User: The target is TrmH, a tRNA (guanosine(18)-2'-O)-methyltransferase from Enterobacteriaceae.

Target sequence: GKVKTHRTIGDAVAHLKGQGMQILATHLSDNAVDFREIDYTRPTCILMGQEKTGITQEALALADRDIIIPMIGMVQSLNVSVASALILYEAQRQRQNAGMYLRENSMLPEAEQQRLLFEGGYPVLAKVAKRKGLPYPHVNQQGEIEADADWWATMQAAG

Starting binder: PPPLFAVRFDGYVVVLPSREDVEELKRILGVELEVREIRDLSEIPEEFMKDGDIRIIFRSRRR

Expert: All structures and binding outcomes here are computed predictions, not laboratory measurements.

User: The first step mutates binder Arg59 to Gln. This loop arginine only grazes target Met48 and Gln50. What happens?

Expert: The mutation is predicted to boost binding and becomes the current lead. The pose shifts, and Gln59 packs against target Ile9 and Thr56, hydrogen-bonding to the backbones of Met48 and Thr56. The shorter, neutral side chain probably lets the binder's strand pairing extend.

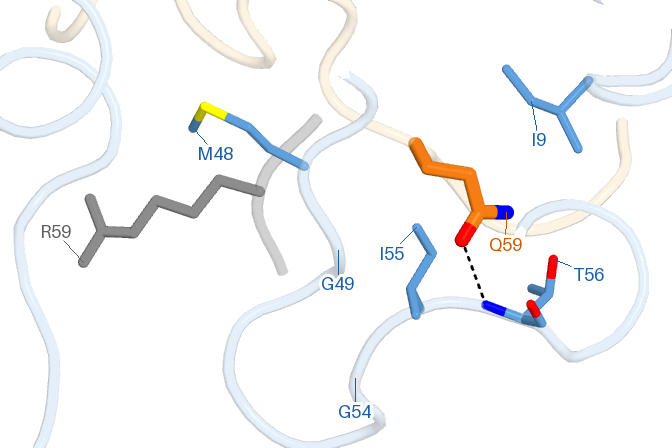
Binder Arg59 (gray, overlaid on the new pose) to Gln (orange), with target Ile9, Met48 and Thr56 (blue). Dashes in these pictures mark polar contacts in a single prediction; some don't hold up in repeat predictions, and the text doesn't count them.

User: Binder Ser42 touches target His6 and shares a backbone hydrogen bond with it. What about Ser42 to Ile?

Expert: That design is predicted to bind worse. Ile42 still touches target His6 but loses the hydrogen bond, perhaps because its branched side chain distorts the loop.

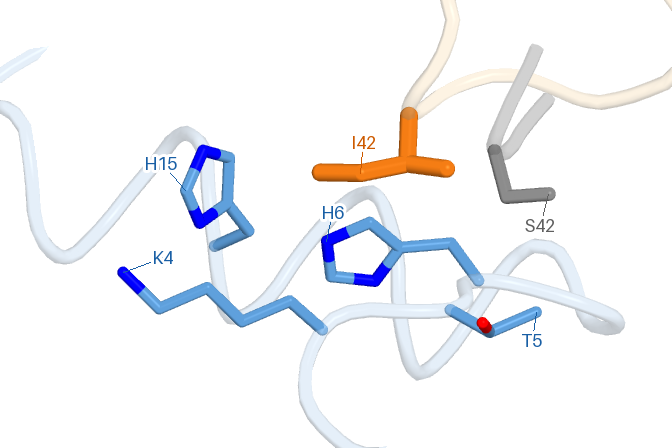
Ser42 to Ile, beside target Thr5 and His6.

User: And Met49 to Tyr, where the methionine brushes target Leu16?

Expert: Predicted binding diminishes. The tyrosine finds no lasting contact, while binder Gln59 loses its bond to target Thr56. The ring may fit this loop poorly.

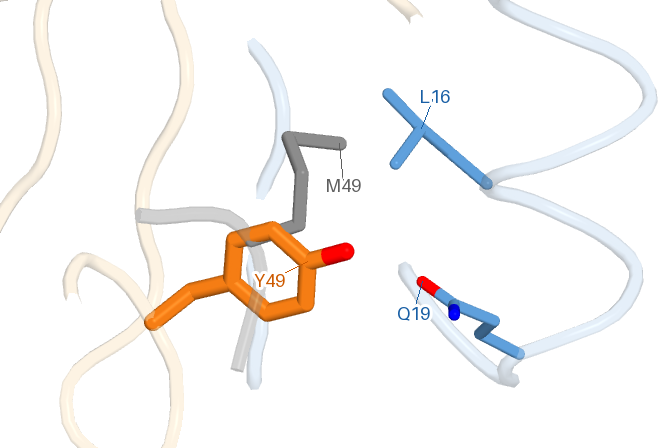
Met49 to Tyr, near target Leu16 and Gln19.

User: Next is Arg55 to Met. This strand residue lies against target Leu16, Met21 and Cys45, and its backbone pairs with Thr44 and Ile46.

Expert: It is predicted to bind better, so the current lead now carries Gln59 and Met55. Methionine keeps all those contacts, and likely suits the hydrophobic patch because it brings no charge.

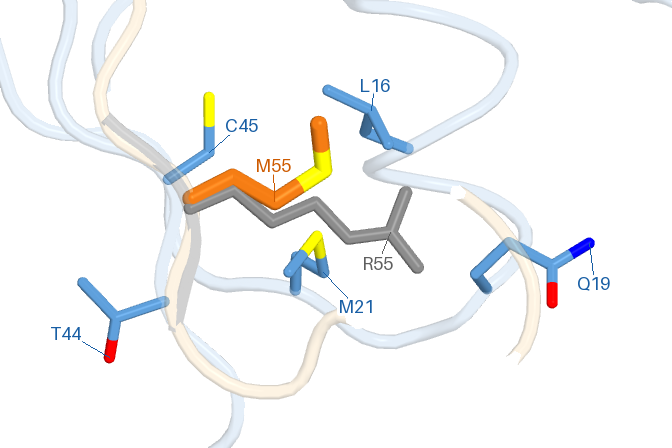
Arg55 to Met, against target Leu16, Met21 and Cys45.

User: Binder Tyr12 rests on target Leu88 and hydrogen-bonds to Tyr101. How does Tyr12 to Glu fare?

Expert: It is predicted to bind far worse. Glu12 still touches target Leu88 and gains a salt bridge with Arg95, but that apparently cannot replace the aromatic ring and its hydrogen bond.

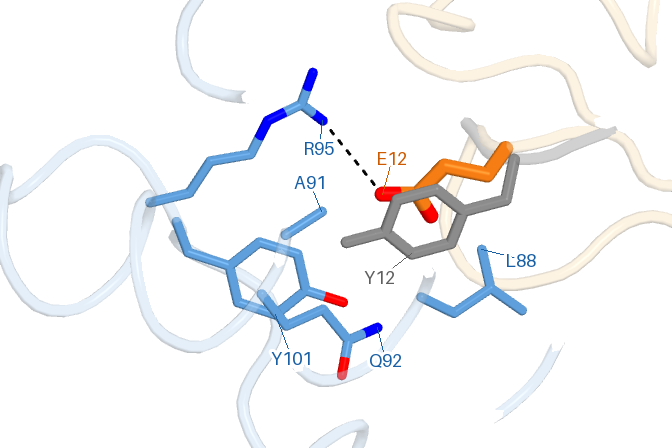
Tyr12 to Glu, with target Leu88, Arg95 and Tyr101.

User: What about Val7 to Ala, a strand position with no stable target contact?

Expert: Predicted binding is about the same, and the current lead stands. Alanine also stays clear of the target.

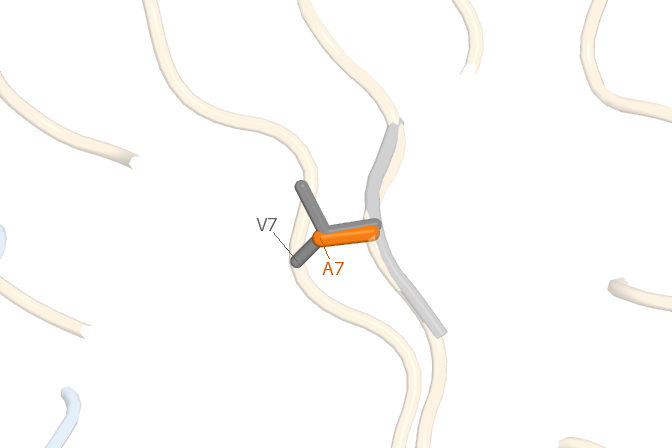
Val7 to Ala, with no target residue close enough to show.

User: Binder Asp51, in a loop, also lacks a lasting contact. Does Asp51 to Asn matter?

Expert: It is predicted to diminish binding. Asn51 hydrogen-bonds to the backbone of target Gln19, but binder Asp53 loses its salt bridge with target Arg95. The loop may rearrange at a net cost.

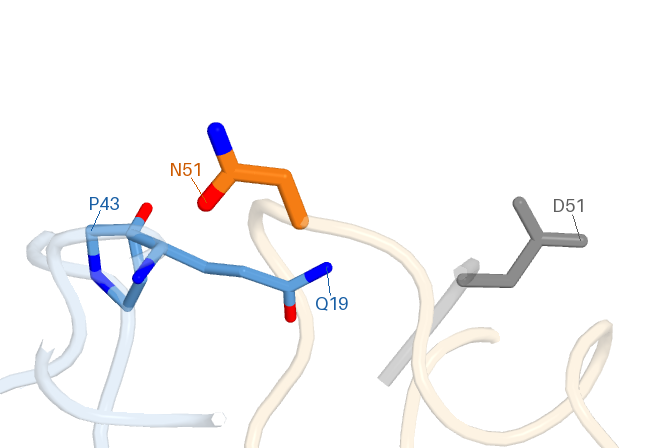
Asp51 to Asn, overlaid on the new pose, near target Gln19 and Pro43.

User: And Glu46 to Phe, another loop residue without a regular partner on the target?

Expert: The mutant is predicted to bind worse. Phe46 adds packing against target His15, so the contacts do not explain the decline.

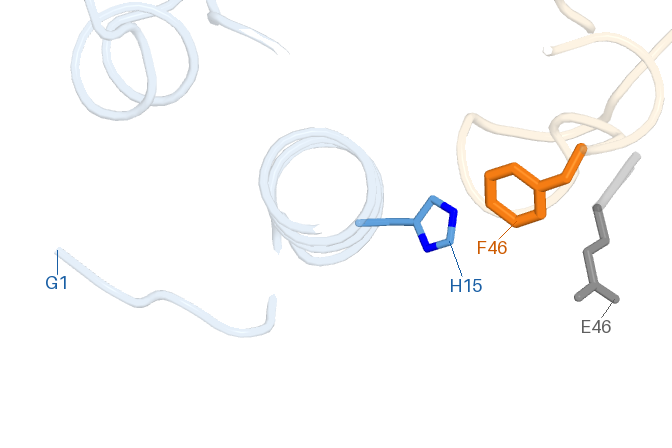
Glu46 to Phe, near target Gly1 and His15.

User: Binder Ile54 nestles against target Tyr40, Ala91 and Arg95. What does Ile54 to Lys do?

Expert: Predicted binding diminishes sharply. The pose shifts, lysine only skims the target, and binder Asp53 loses both its backbone pairing with target Thr44 and its salt bridge with Arg95. A positive charge probably cannot settle into this largely hydrophobic site beside an arginine.

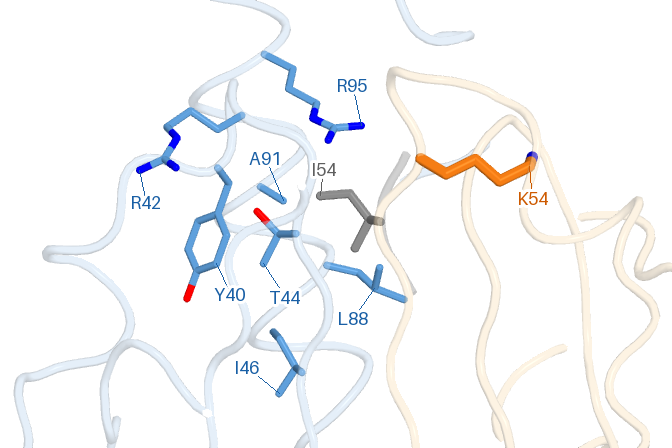
Ile54 to Lys, with target Tyr40, Ala91 and Arg95.

User: What about Ile44 to Phe? The isoleucine has no steady hold on the target.

Expert: The prediction hardly changes. Phenylalanine finds no hold either, and is not kept.

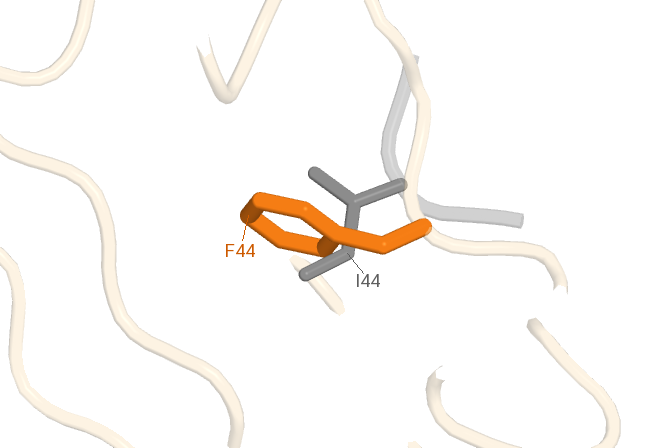
Ile44 to Phe, with no target residue within drawing range.

User: Binder Asp21, on the helix, touches target Val80 and makes a backbone hydrogen bond with Ser81. And Asp21 to Glu?

Expert: Binding is predicted to hold level, leaving the current lead in place. Glutamate preserves both contacts, so the extra length seems tolerated.

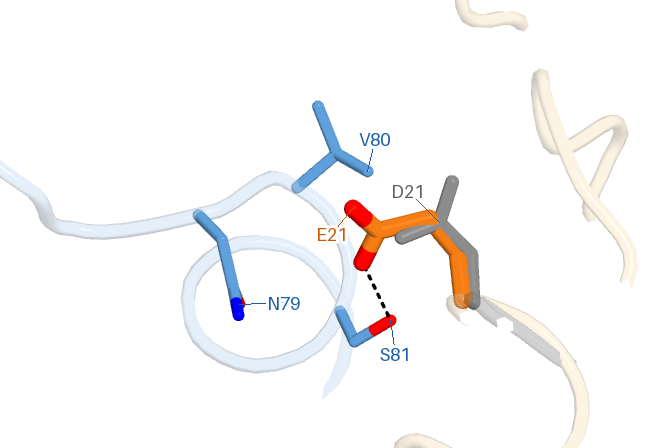
Asp21 to Glu, beside target Val80 and Ser81.

User: The next step is Arg61 to Asp, where arginine leans on target Thr53.

Expert: There is no clear change in predicted binding, and Arg61 stays. Aspartate only grazes target Gln50 and Thr53, suggesting that this tail contact contributes little.

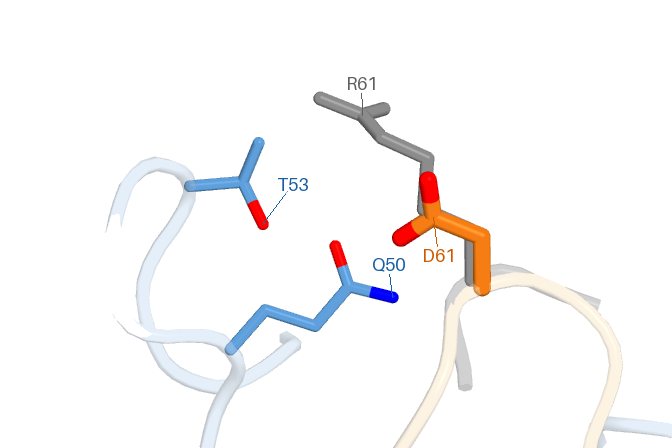
Arg61 to Asp, near target Gln50 and Thr53.

User: And Glu43 to Asp, at a loop position with no persistent target contact?

Expert: It is predicted to bind about equally well and is not carried forward. Aspartate keeps the charge and likewise has no partner.

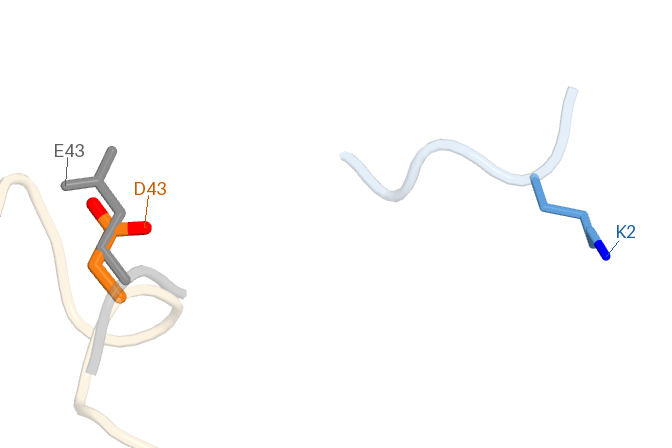
Glu43 to Asp, near target Lys2.

User: Binder Leu25 packs from the helix onto target Ser81 and Ala85. What of Leu25 to Tyr?

Expert: The mutation is predicted to diminish binding. Tyrosine reaches target Leu88 and hydrogen-bonds to Ser84, but leaves Ala85, while binder Asp21 loses its bond to target Ser81. The ring may be too bulky for the helices to sit closely.

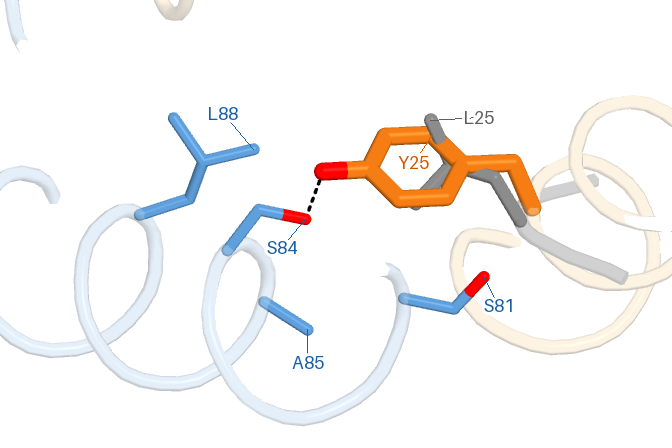
Leu25 to Tyr, with target Ser81, Ser84, Ala85 and Leu88.

User: How about Gly52 to Val? This loop glycine just brushes target Met21.

Expert: It is predicted to bind better, and Val52 joins the current lead. Valine itself only grazes target Met21 and Pro43. Elsewhere, binder Asp10 gains a salt bridge with target Arg103 and binder Ile54 reaches target Leu88, though some other packing is lost. The benefit may be indirect, through a stiffer loop.

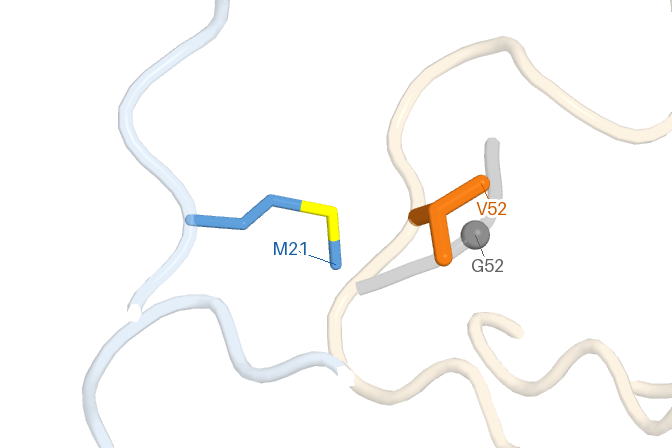
Gly52 to Val, near target Met21.

User: Binder Val14 lightly touches target Ser84 and Leu88. Does Val14 to Leu change anything?

Expert: Predicted binding is essentially unchanged, so valine stays. Leu14 packs on target Leu88, but binder Ile28 loses contact with target Ala85, possibly cancelling the gain.

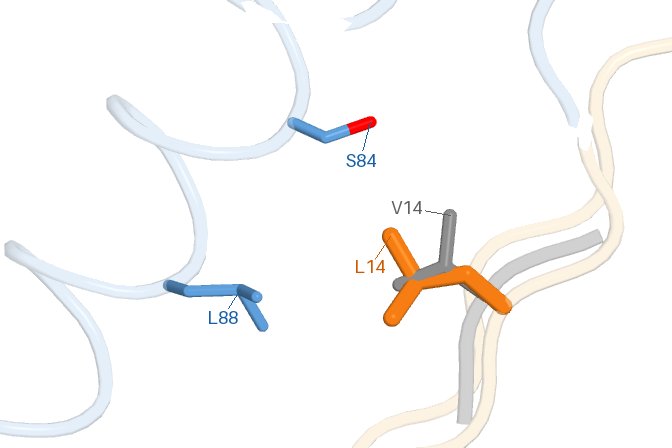
Val14 to Leu, beside target Ser84 and Leu88.

User: Binder Met55 now contacts target Leu16 and Cys45, with its backbone paired to Thr44 and Ile46. What about Met55 to Arg?

Expert: The reversal is predicted to bind worse. Arginine keeps the pairing and touches target Met21 and Cys45, but loses Leu16, and the binder's Asp10 salt bridge disappears. Again, the patch seems to prefer an uncharged, hydrophobic chain.

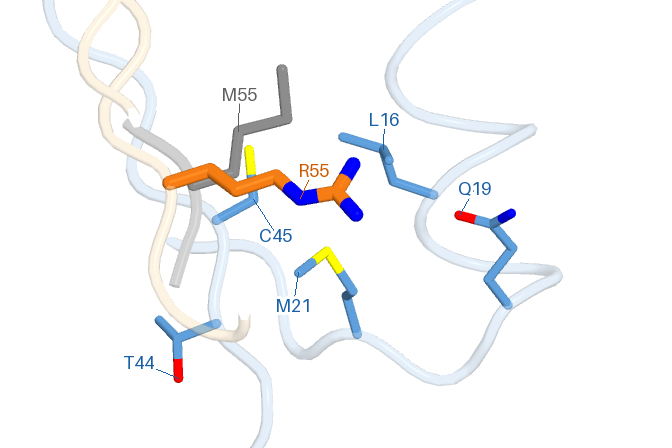
Met55 to Arg, with target Leu16, Met21 and Cys45.

User: And Met55 to Gln, starting from those same methionine contacts?

Expert: This is predicted to diminish binding greatly. The backbone pairing survives, but the side-chain packing vanishes. Being neutral is apparently not enough: the patch likely needs nonpolar length, which even arginine's stem partly supplies.

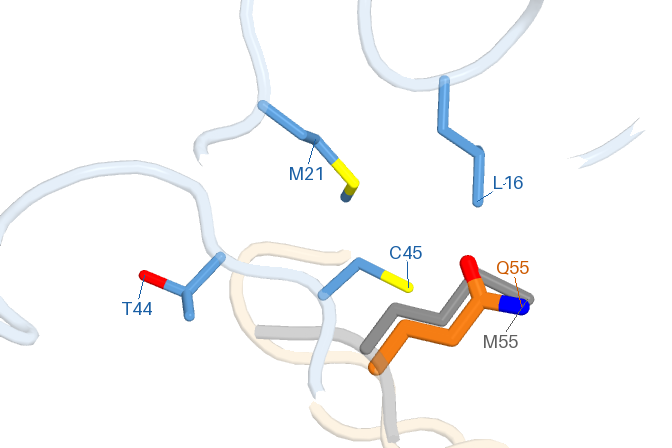
Met55 to Gln, with target Leu16, Thr44 and Cys45.

User: Binder Gln59 touches target Ile9 and pairs with the Met48 backbone. How does Gln59 to Ser compare?

Expert: The two are predicted to bind similarly, so Gln59 remains. Serine keeps the pairing and trades target Ile9 for a hydrogen bond to Thr56. The backbone bond, which Arg59 lacked, may be what matters most.

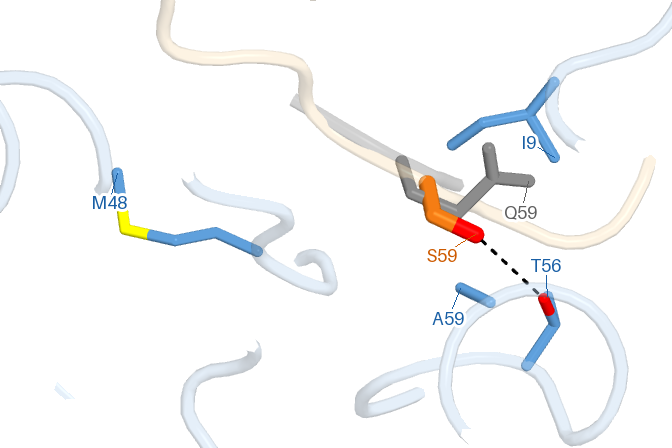
Gln59 to Ser, with target Ile9, Met48 and Thr56.

User: Which design is best overall?

Expert: The one combining Gly52 to Val, Arg55 to Met and Arg59 to Gln. It is predicted to bind far better than the start, with a confidently modelled interface.

Final binder: PPPLFAVRFDGYVVVLPSREDVEELKRILGVELEVREIRDLSEIPEEFMKDVDIMIIFQSRRR

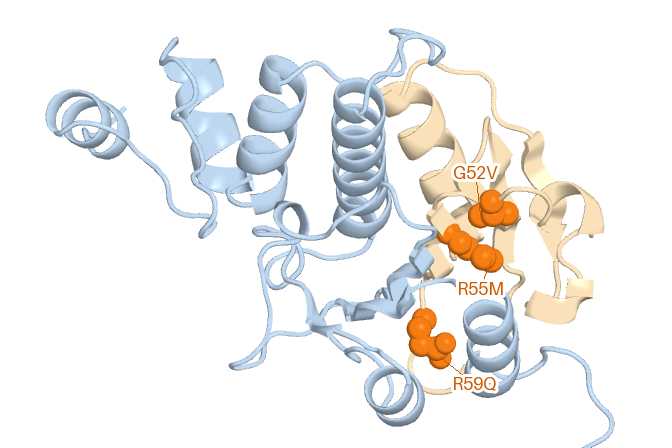
The final complex, with the target pale blue, the binder pale orange and the mutated side chains as orange spheres.

User: So what does this target want from a binder?

Expert: The predictions favor a binder strand, spanning positions 53 to 59, that pairs with target Thr44, Ile46 and Met48 and presents hydrophobic side chains on both faces. Binder Ile54 meets target Tyr40, Leu88 and Ala91, while binder Met55 covers target Leu16 and Cys45. Binder Ile56, Ile57 and Phe58 also pack extensively, though they were never varied. Glutamine or serine suits position 59, and valine is favored over glycine at 52.

Around that strand, the predictions favor aromatic binder Tyr12 on target Leu88, and a binder helix laying Leu25 and Ile28 against target Ser81 and Ala85. Acidic binder Asp10 and Asp53 form salt bridges in the region of target Arg95 and Arg103.

They disfavor charged or polar replacements at binder positions 12, 54 and 55, a bulky ring at 25, 46 or 49, and replacing Ser42 with isoleucine or Asp51 with asparagine. A new hydrogen bond or salt bridge is not expected to pay for lost hydrophobic packing.